Designing a nanobody against dephospho-CoA kinase

The target is dephospho-CoA kinase, the enzyme that catalyzes the last step of coenzyme A synthesis. The binding site is formed mostly by helices and presents both hydrophobic and charged side chains. The binder is a nanobody of 114 residues, with three variable loops (CDR1, CDR2 and CDR3) on a framework.

Target sequence: MMKIIGLTGGIGSGKSTVSRYLSQKGYSIIDADEIARQIVKPDSTVLKKLVGSFGSSILNGDGSLNRSRLAELAFTHKEEKAKLDQIMLQEIVRVILEKIQTYEKSGKEIIFIDAPLLFEAGLDKESNEIWVVDAADEVRVERVIKRDDSTREAVLARIENQMNRQEQYQRANHILNNSTTQKALYEQIDKLLKN

Starting nanobody sequence: QVQLVESGGGLVQAGGSLRLSCAASGSISDALNAGWYRQAPGKQRELVAAIFSDGSTKYADSVKGRFTLSRDNAKNTVYLQMNSLKPEDTAVYYCNVYFVLDYWGQGTQVTVSS

Residues are numbered sequentially along each chain, not by an antibody convention. All structures and changes in binding are computed, not measured. Each candidate carries one mutation in the nanobody and is compared with the baseline, the best design so far, which at first is the starting sequence.

Candidate 1. What happens with glycine in place of Asp54, in CDR2? Prediction: binding is essentially unchanged, and the baseline stays. The aspartate rests against the target's Ser68 and shares a backbone hydrogen bond with it. The glycine variant cannot be placed reliably on the target, so whether that bond survives is unknown.

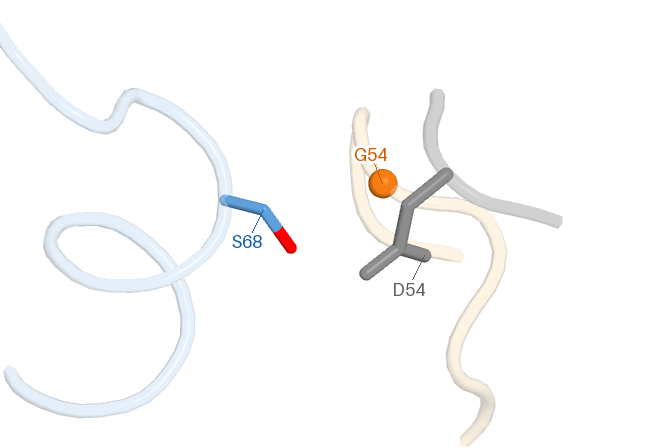
Glycine in place of Asp54 near the target's Ser68, with the old side chain gray, the new one orange and target residues blue, as in all close-ups. The close-ups each come from a single predicted structure, whose polar contacts are dashed; a bond that most other predictions lack is treated as absent in the text.

Candidate 2. How does isoleucine in place of Phe99, in CDR3, affect binding? Prediction: it makes no real difference, so phenylalanine remains. The ring lies against the target's Arg37 and Arg67, while isoleucine reaches only Arg37. Neither the aromatic ring nor its Arg67 contact appears essential.

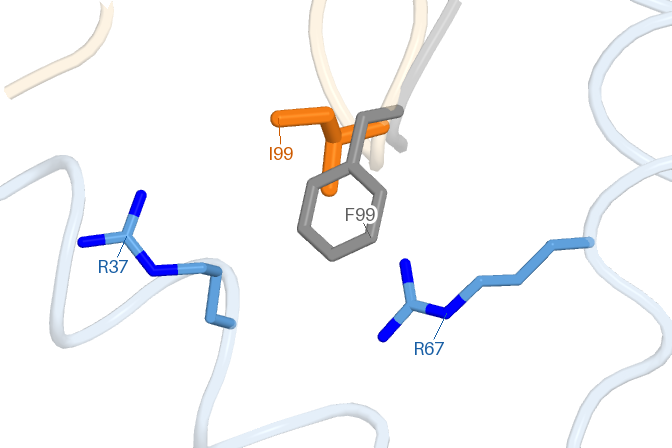
Isoleucine in place of Phe99, with the target's Arg37 and Arg67.

Candidate 3. What follows from valine in place of Asp102, in CDR3? Prediction: the mutation is expected to hurt and is dropped. The aspartate forms a salt bridge with the target's Lys81, although it also sits near the like-charged Asp85. Valine cannot pair with lysine, a plausible cause, but the variant's binding position is uncertain.

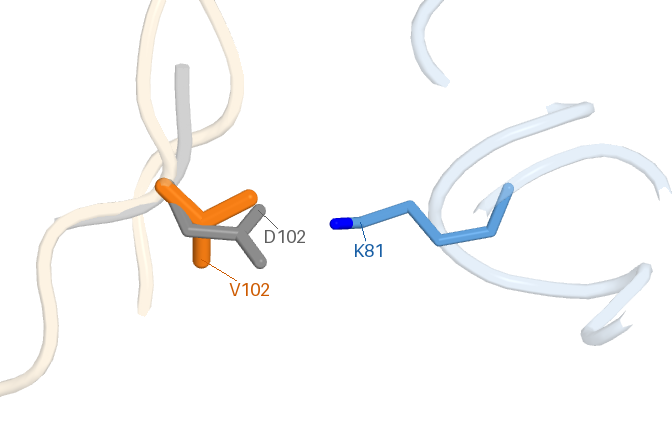
Valine in place of Asp102, overlaid on the earlier pose, with the target's Lys81.

Candidate 4. What about glycine in place of Asp102? Prediction: binding is reduced, and aspartate stays. This variant also lacks a trustworthy pose. Since a branched side chain and no side chain both do worse, the shared loss of the salt bridge to the target's Lys81 is a likelier explanation than crowding.

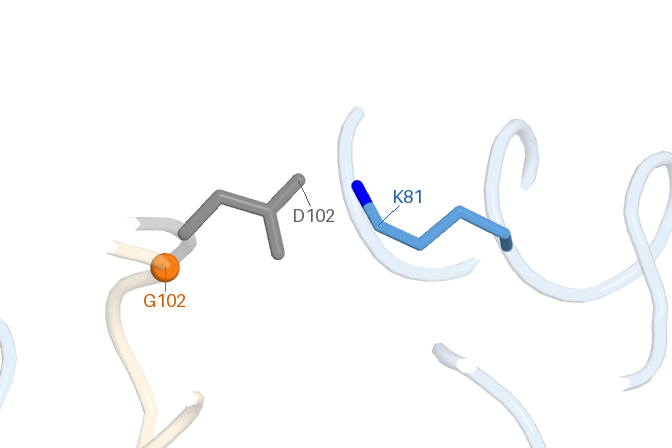
Glycine in place of Asp102, overlaid on the earlier pose, with the target's Lys81.

Candidate 5. What does glutamine in place of Tyr98, in CDR3, do? Prediction: the candidate underperforms in silico and is set aside. Tyrosine covers a hydrophobic patch made of the target's Leu70, Ala71, Ala74, Phe75 and Leu84. Flexible, polar glutamine is probably a poor substitute for that broad ring, though its own contacts cannot be established.

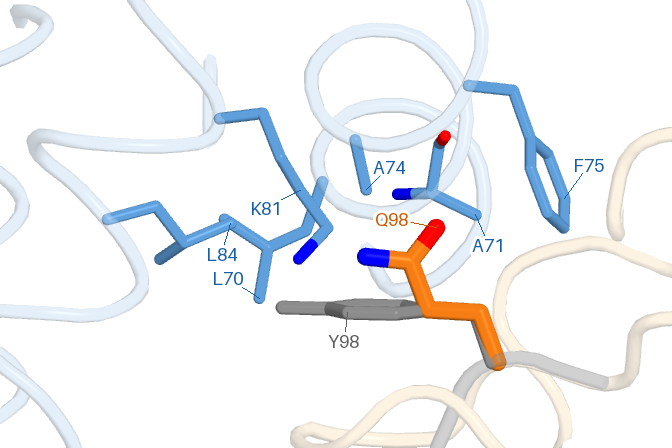
Glutamine in place of Tyr98, overlaid on the earlier pose, with target residues including Leu70, Phe75 and Leu84.

Candidate 6. How does the design fare with proline in place of Ser53, in CDR2? Prediction: proline is expected to enhance affinity, and this becomes the baseline. Serine hydrogen-bonds to the target's Ser68, whereas proline nestles against both Arg67 and Ser68. In the nanobody's CDR1, Asp30 gains a backbone hydrogen bond to Arg67, and Leu32 meets Arg67 and Leu70. Its Asn33 loses the target's Ala71, and its Tyr37 and Ala50 lose Phe75. Proline restricts backbone motion, which may help seat the loops in this arrangement.

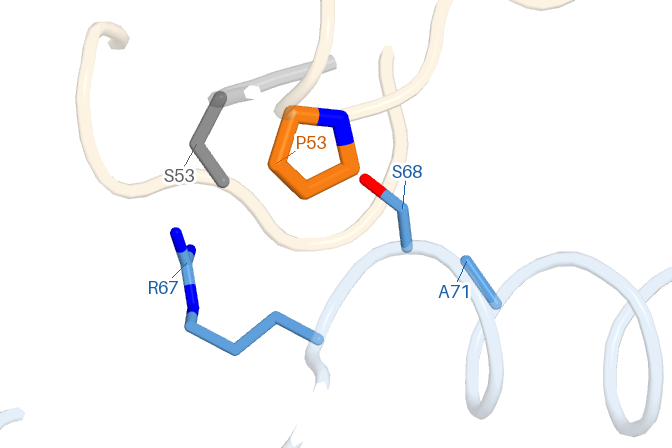
Proline in place of Ser53, with the target's Arg67, Ser68 and Ala71.

Candidate 7. What is the effect of phenylalanine in place of Leu32, in CDR1? Prediction: this is expected to be a weaker binder, so leucine is kept. Leucine fits against the target's Arg67, Leu70, Ala71 and Phe75. The larger, stiffer ring may not fit the same space, but no dependable pose is available to check this.

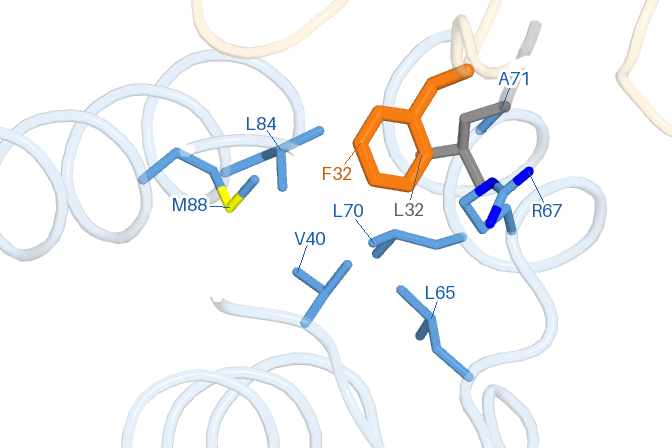
Phenylalanine in place of Leu32, with target residues including Arg67, Leu70 and Ala71.

Candidate 8. What happens with tryptophan in place of Val100, in CDR3? Prediction: binding is improved, and tryptophan joins the baseline. Valine touches the target's Ala36, Ile39, Met88 and Ile92. Tryptophan keeps Ala36 and Met88 and exchanges the isoleucines for Val40, Leu50, Leu65 and Leu70. The nanobody shifts, its Leu32 leaving Arg67 and Ala71 and its Phe52 leaving Glu72. Filling the hydrophobic pocket more fully seems to outweigh those losses.

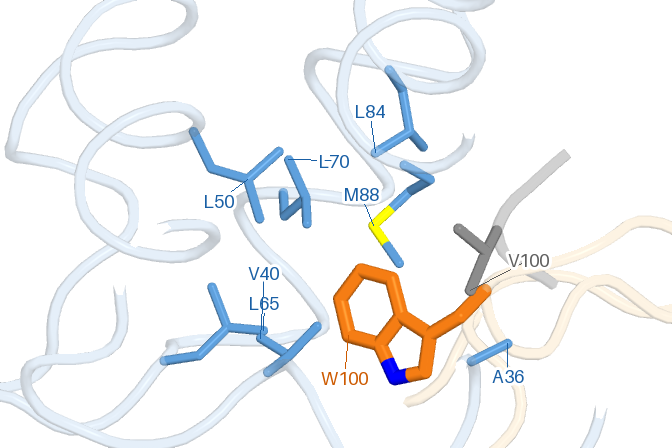
Tryptophan in place of Val100, with target residues including Val40, Leu50, Leu65 and Met88.

Candidate 9. On this baseline, what does glycine in place of Asp54 do? Prediction: affinity is again about the same, and the mutation is not adopted. This time the contacts can be read. Glycine only grazes the target's Ser68, losing the aspartate's hydrogen bond and close fit, which apparently contribute little.

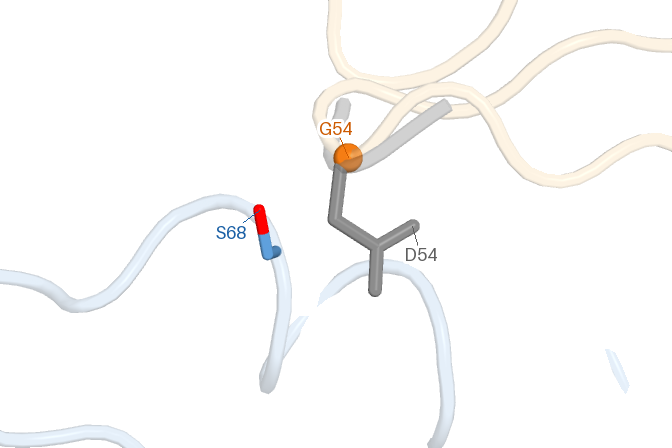
Glycine in place of Asp54, with the target's Ser68.

Candidate 10. What follows from tryptophan in place of Asp30, in CDR1? Prediction: it is expected to reduce affinity sharply and is discarded. The backbone hydrogen bond to the target's Arg67 disappears, and tryptophan leans on Arg37 instead. The nanobody moves, and its Phe99 loses Arg37. Because a backbone bond needs no particular side chain, the bulky ring may do its damage by displacing the loops.

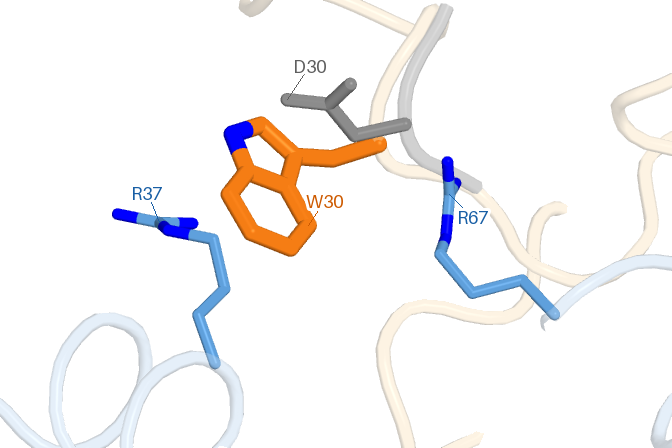
Tryptophan in place of Asp30, with the old binder overlaid on the new pose and the target's Arg37 and Arg67 drawn.

Candidate 11. How does isoleucine in place of Tyr103, in CDR3, compare? Prediction: the two perform alike in silico, so tyrosine remains. Tyrosine sits against the target's Asp33, while isoleucine makes no consistent contact. Meanwhile the nanobody's Tyr98 gains a hydrogen bond to Asp85, and its Trp100 reaches Leu84. Either the lost contact is minor or these gains offset it.

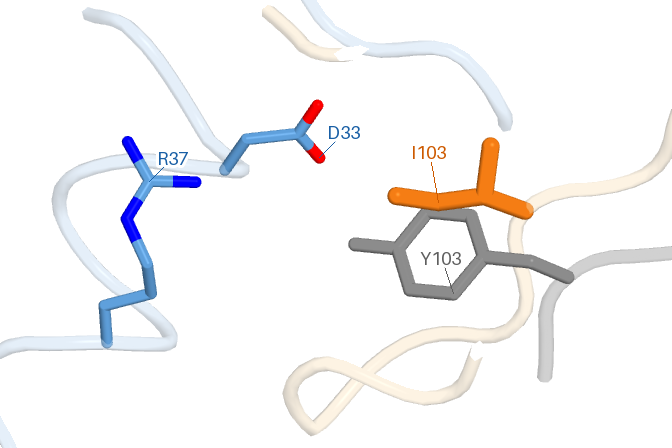
Isoleucine in place of Tyr103, with the target's Asp33 and Arg37.

Candidate 12. What does alanine in place of Asn33, in CDR1, do? Prediction: the candidate is expected to be a stronger binder and becomes the baseline. Both residues touch the target's Phe75, but a nonpolar methyl group probably suits that ring better than a polar amide. The nanobody's CDR2 also engages the target's Glu72: Phe52 regains contact and Ser56 forms a hydrogen bond, although Asp54 now lies near its like charge.

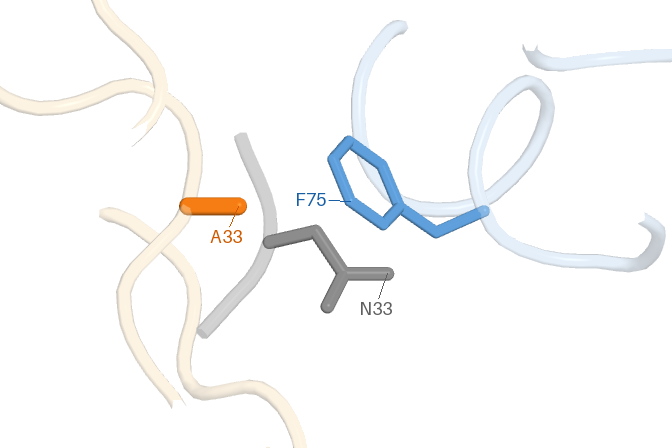
Alanine in place of Asn33, with the target's Phe75.

Candidate 13. What happens on returning to valine in place of Trp100? Prediction: the reversal is expected to hurt, so tryptophan stays. Valine holds the target's Ala36, Val40 and Met88 and adds Ile39, but misses Leu50, Leu65 and Leu70. The nanobody's Ser56 also loses its bond to Glu72. New hydrogen bonds from its Asp54 to Ser68 and its Tyr98 to Asp85 do not compensate, supporting the value of filling the pocket.

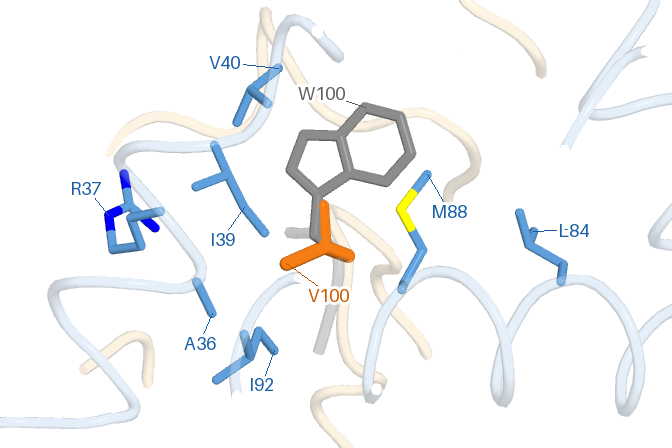
Valine in place of Trp100, with target residues including Ala36, Ile39, Val40 and Met88.

Candidate 14. What is the effect of methionine in place of Ala33? Prediction: binding is effectively unchanged, and alanine is retained. Methionine also touches the target's Phe75, while the nanobody's Lys58 loses Phe75 and Thr76 and its Val92 loses Arg158. Since a long side chain is tolerated, alanine's advantage over asparagine more likely reflects nonpolar character than small size.

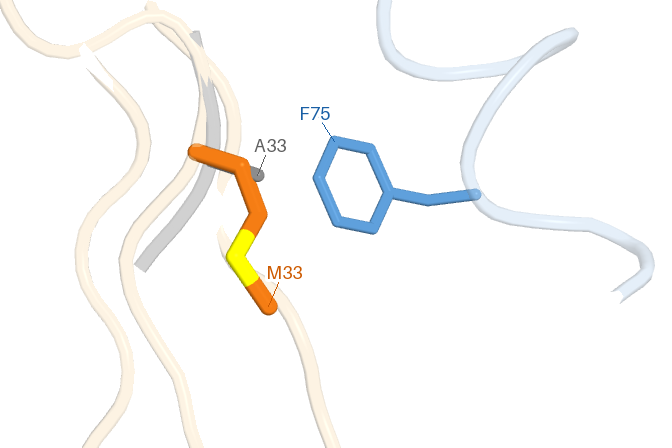
Methionine in place of Ala33, with the target's Phe75.

Candidate 15. How does the design fare with lysine in place of Leu101, in CDR3? Prediction: it underperforms badly in silico and is dropped. Leucine lies against the target's Ala36 and Ile92, and lysine abandons both for a salt bridge with the target's Asp33. The pose changes. The nanobody's Tyr98 gains a bond to Asp85, but its Ser56, Lys58 and Val92 lose Glu72, Thr76 and Arg158, respectively. An ion pair seems a poor trade for this hydrophobic anchor.

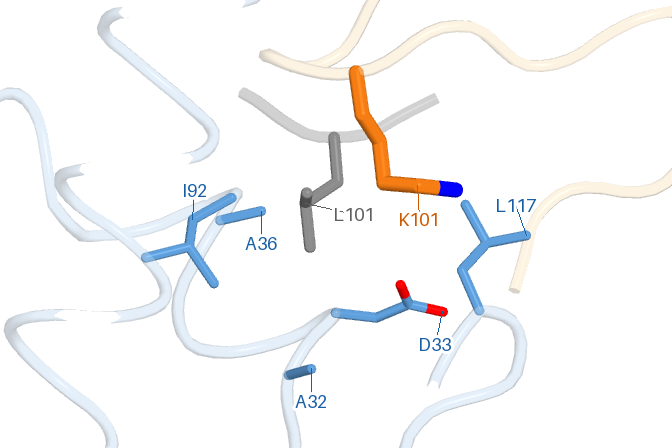
Lysine in place of Leu101, with target residues including Asp33, Ala36 and Ile92.

Candidate 16. What does asparagine in place of Asp54 do? Prediction: it is expected neither to help nor to hurt, and the baseline stands. Asparagine preserves the contacts with the target's Ser68 and replaces the like-charge pairing with Glu72 by a hydrogen bond. That looks favorable, so the contacts do not explain the flat result.

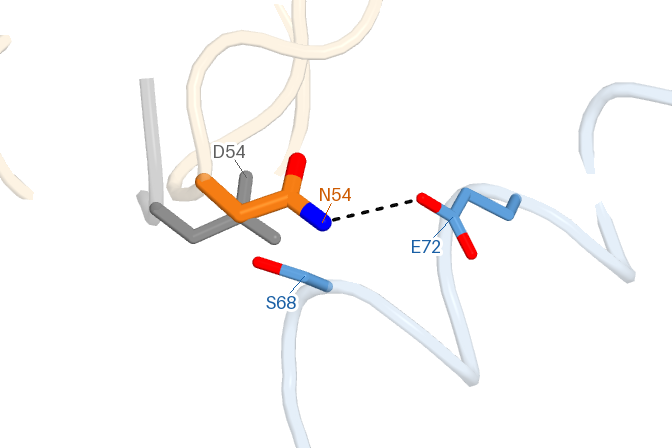
Asparagine in place of Asp54, with the target's Ser68 and Glu72.

Candidate 17. What about tyrosine in place of Asp54? Prediction: affinity is much the same, and aspartate remains. Tyrosine still touches the target's Ser68, without the backbone bond or the charge near Glu72. In the framework, the nanobody's Gln3 gains a hydrogen bond to Ser16 and its Gly107 loses one to Arg158. Position 54 appears largely indifferent to size and charge.

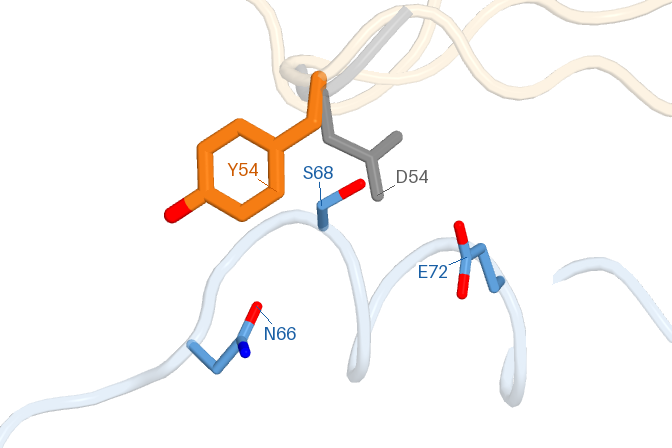
Tyrosine in place of Asp54, with the target's Asn66, Ser68 and Glu72.

The best design overall is candidate 12, carrying proline in place of Ser53, tryptophan in place of Val100 and alanine in place of Asn33. It is expected to be a much stronger binder than the starting nanobody, and its interface is modelled with confidence.

Final nanobody sequence: QVQLVESGGGLVQAGGSLRLSCAASGSISDALAAGWYRQAPGKQRELVAAIFPDGSTKYADSVKGRFTLSRDNAKNTVYLQMNSLKPEDTAVYYCNVYFWLDYWGQGTQVTVSS

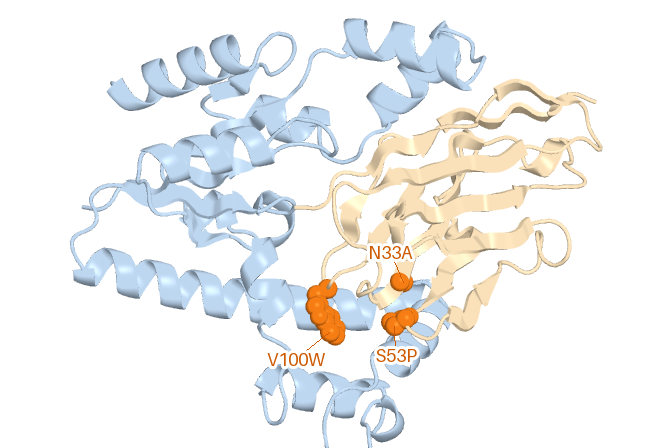
The final complex, with the target pale blue, the nanobody pale orange and side chains that differ from the start as orange spheres.

What does this target want from a binder? The predictions favor a hydrophobic core supplied by CDR3. Tryptophan at nanobody position 100 fills the pocket lined by the target's Ala36, Val40, Leu50, Leu65, Leu70 and Met88. Leucine at 101 covers Ala36 and Ile92, and tyrosine at 98 lies against Phe75, Lys81 and Leu84. Beside them, aspartate at 102 pairs with Lys81.

In the other loops, the predictions favor proline at 53 against the target's Arg67 and Ser68, leucine at 32 beside Arg67, and a nonpolar residue at 33 against Phe75. Nanobody positions 54, 99 and 103 tolerate the replacements tried. The predictions argue against large aromatic rings at 30 or 32, a small side chain at 100, polar or charged replacements at 98 and 101, and removing the acid at 102.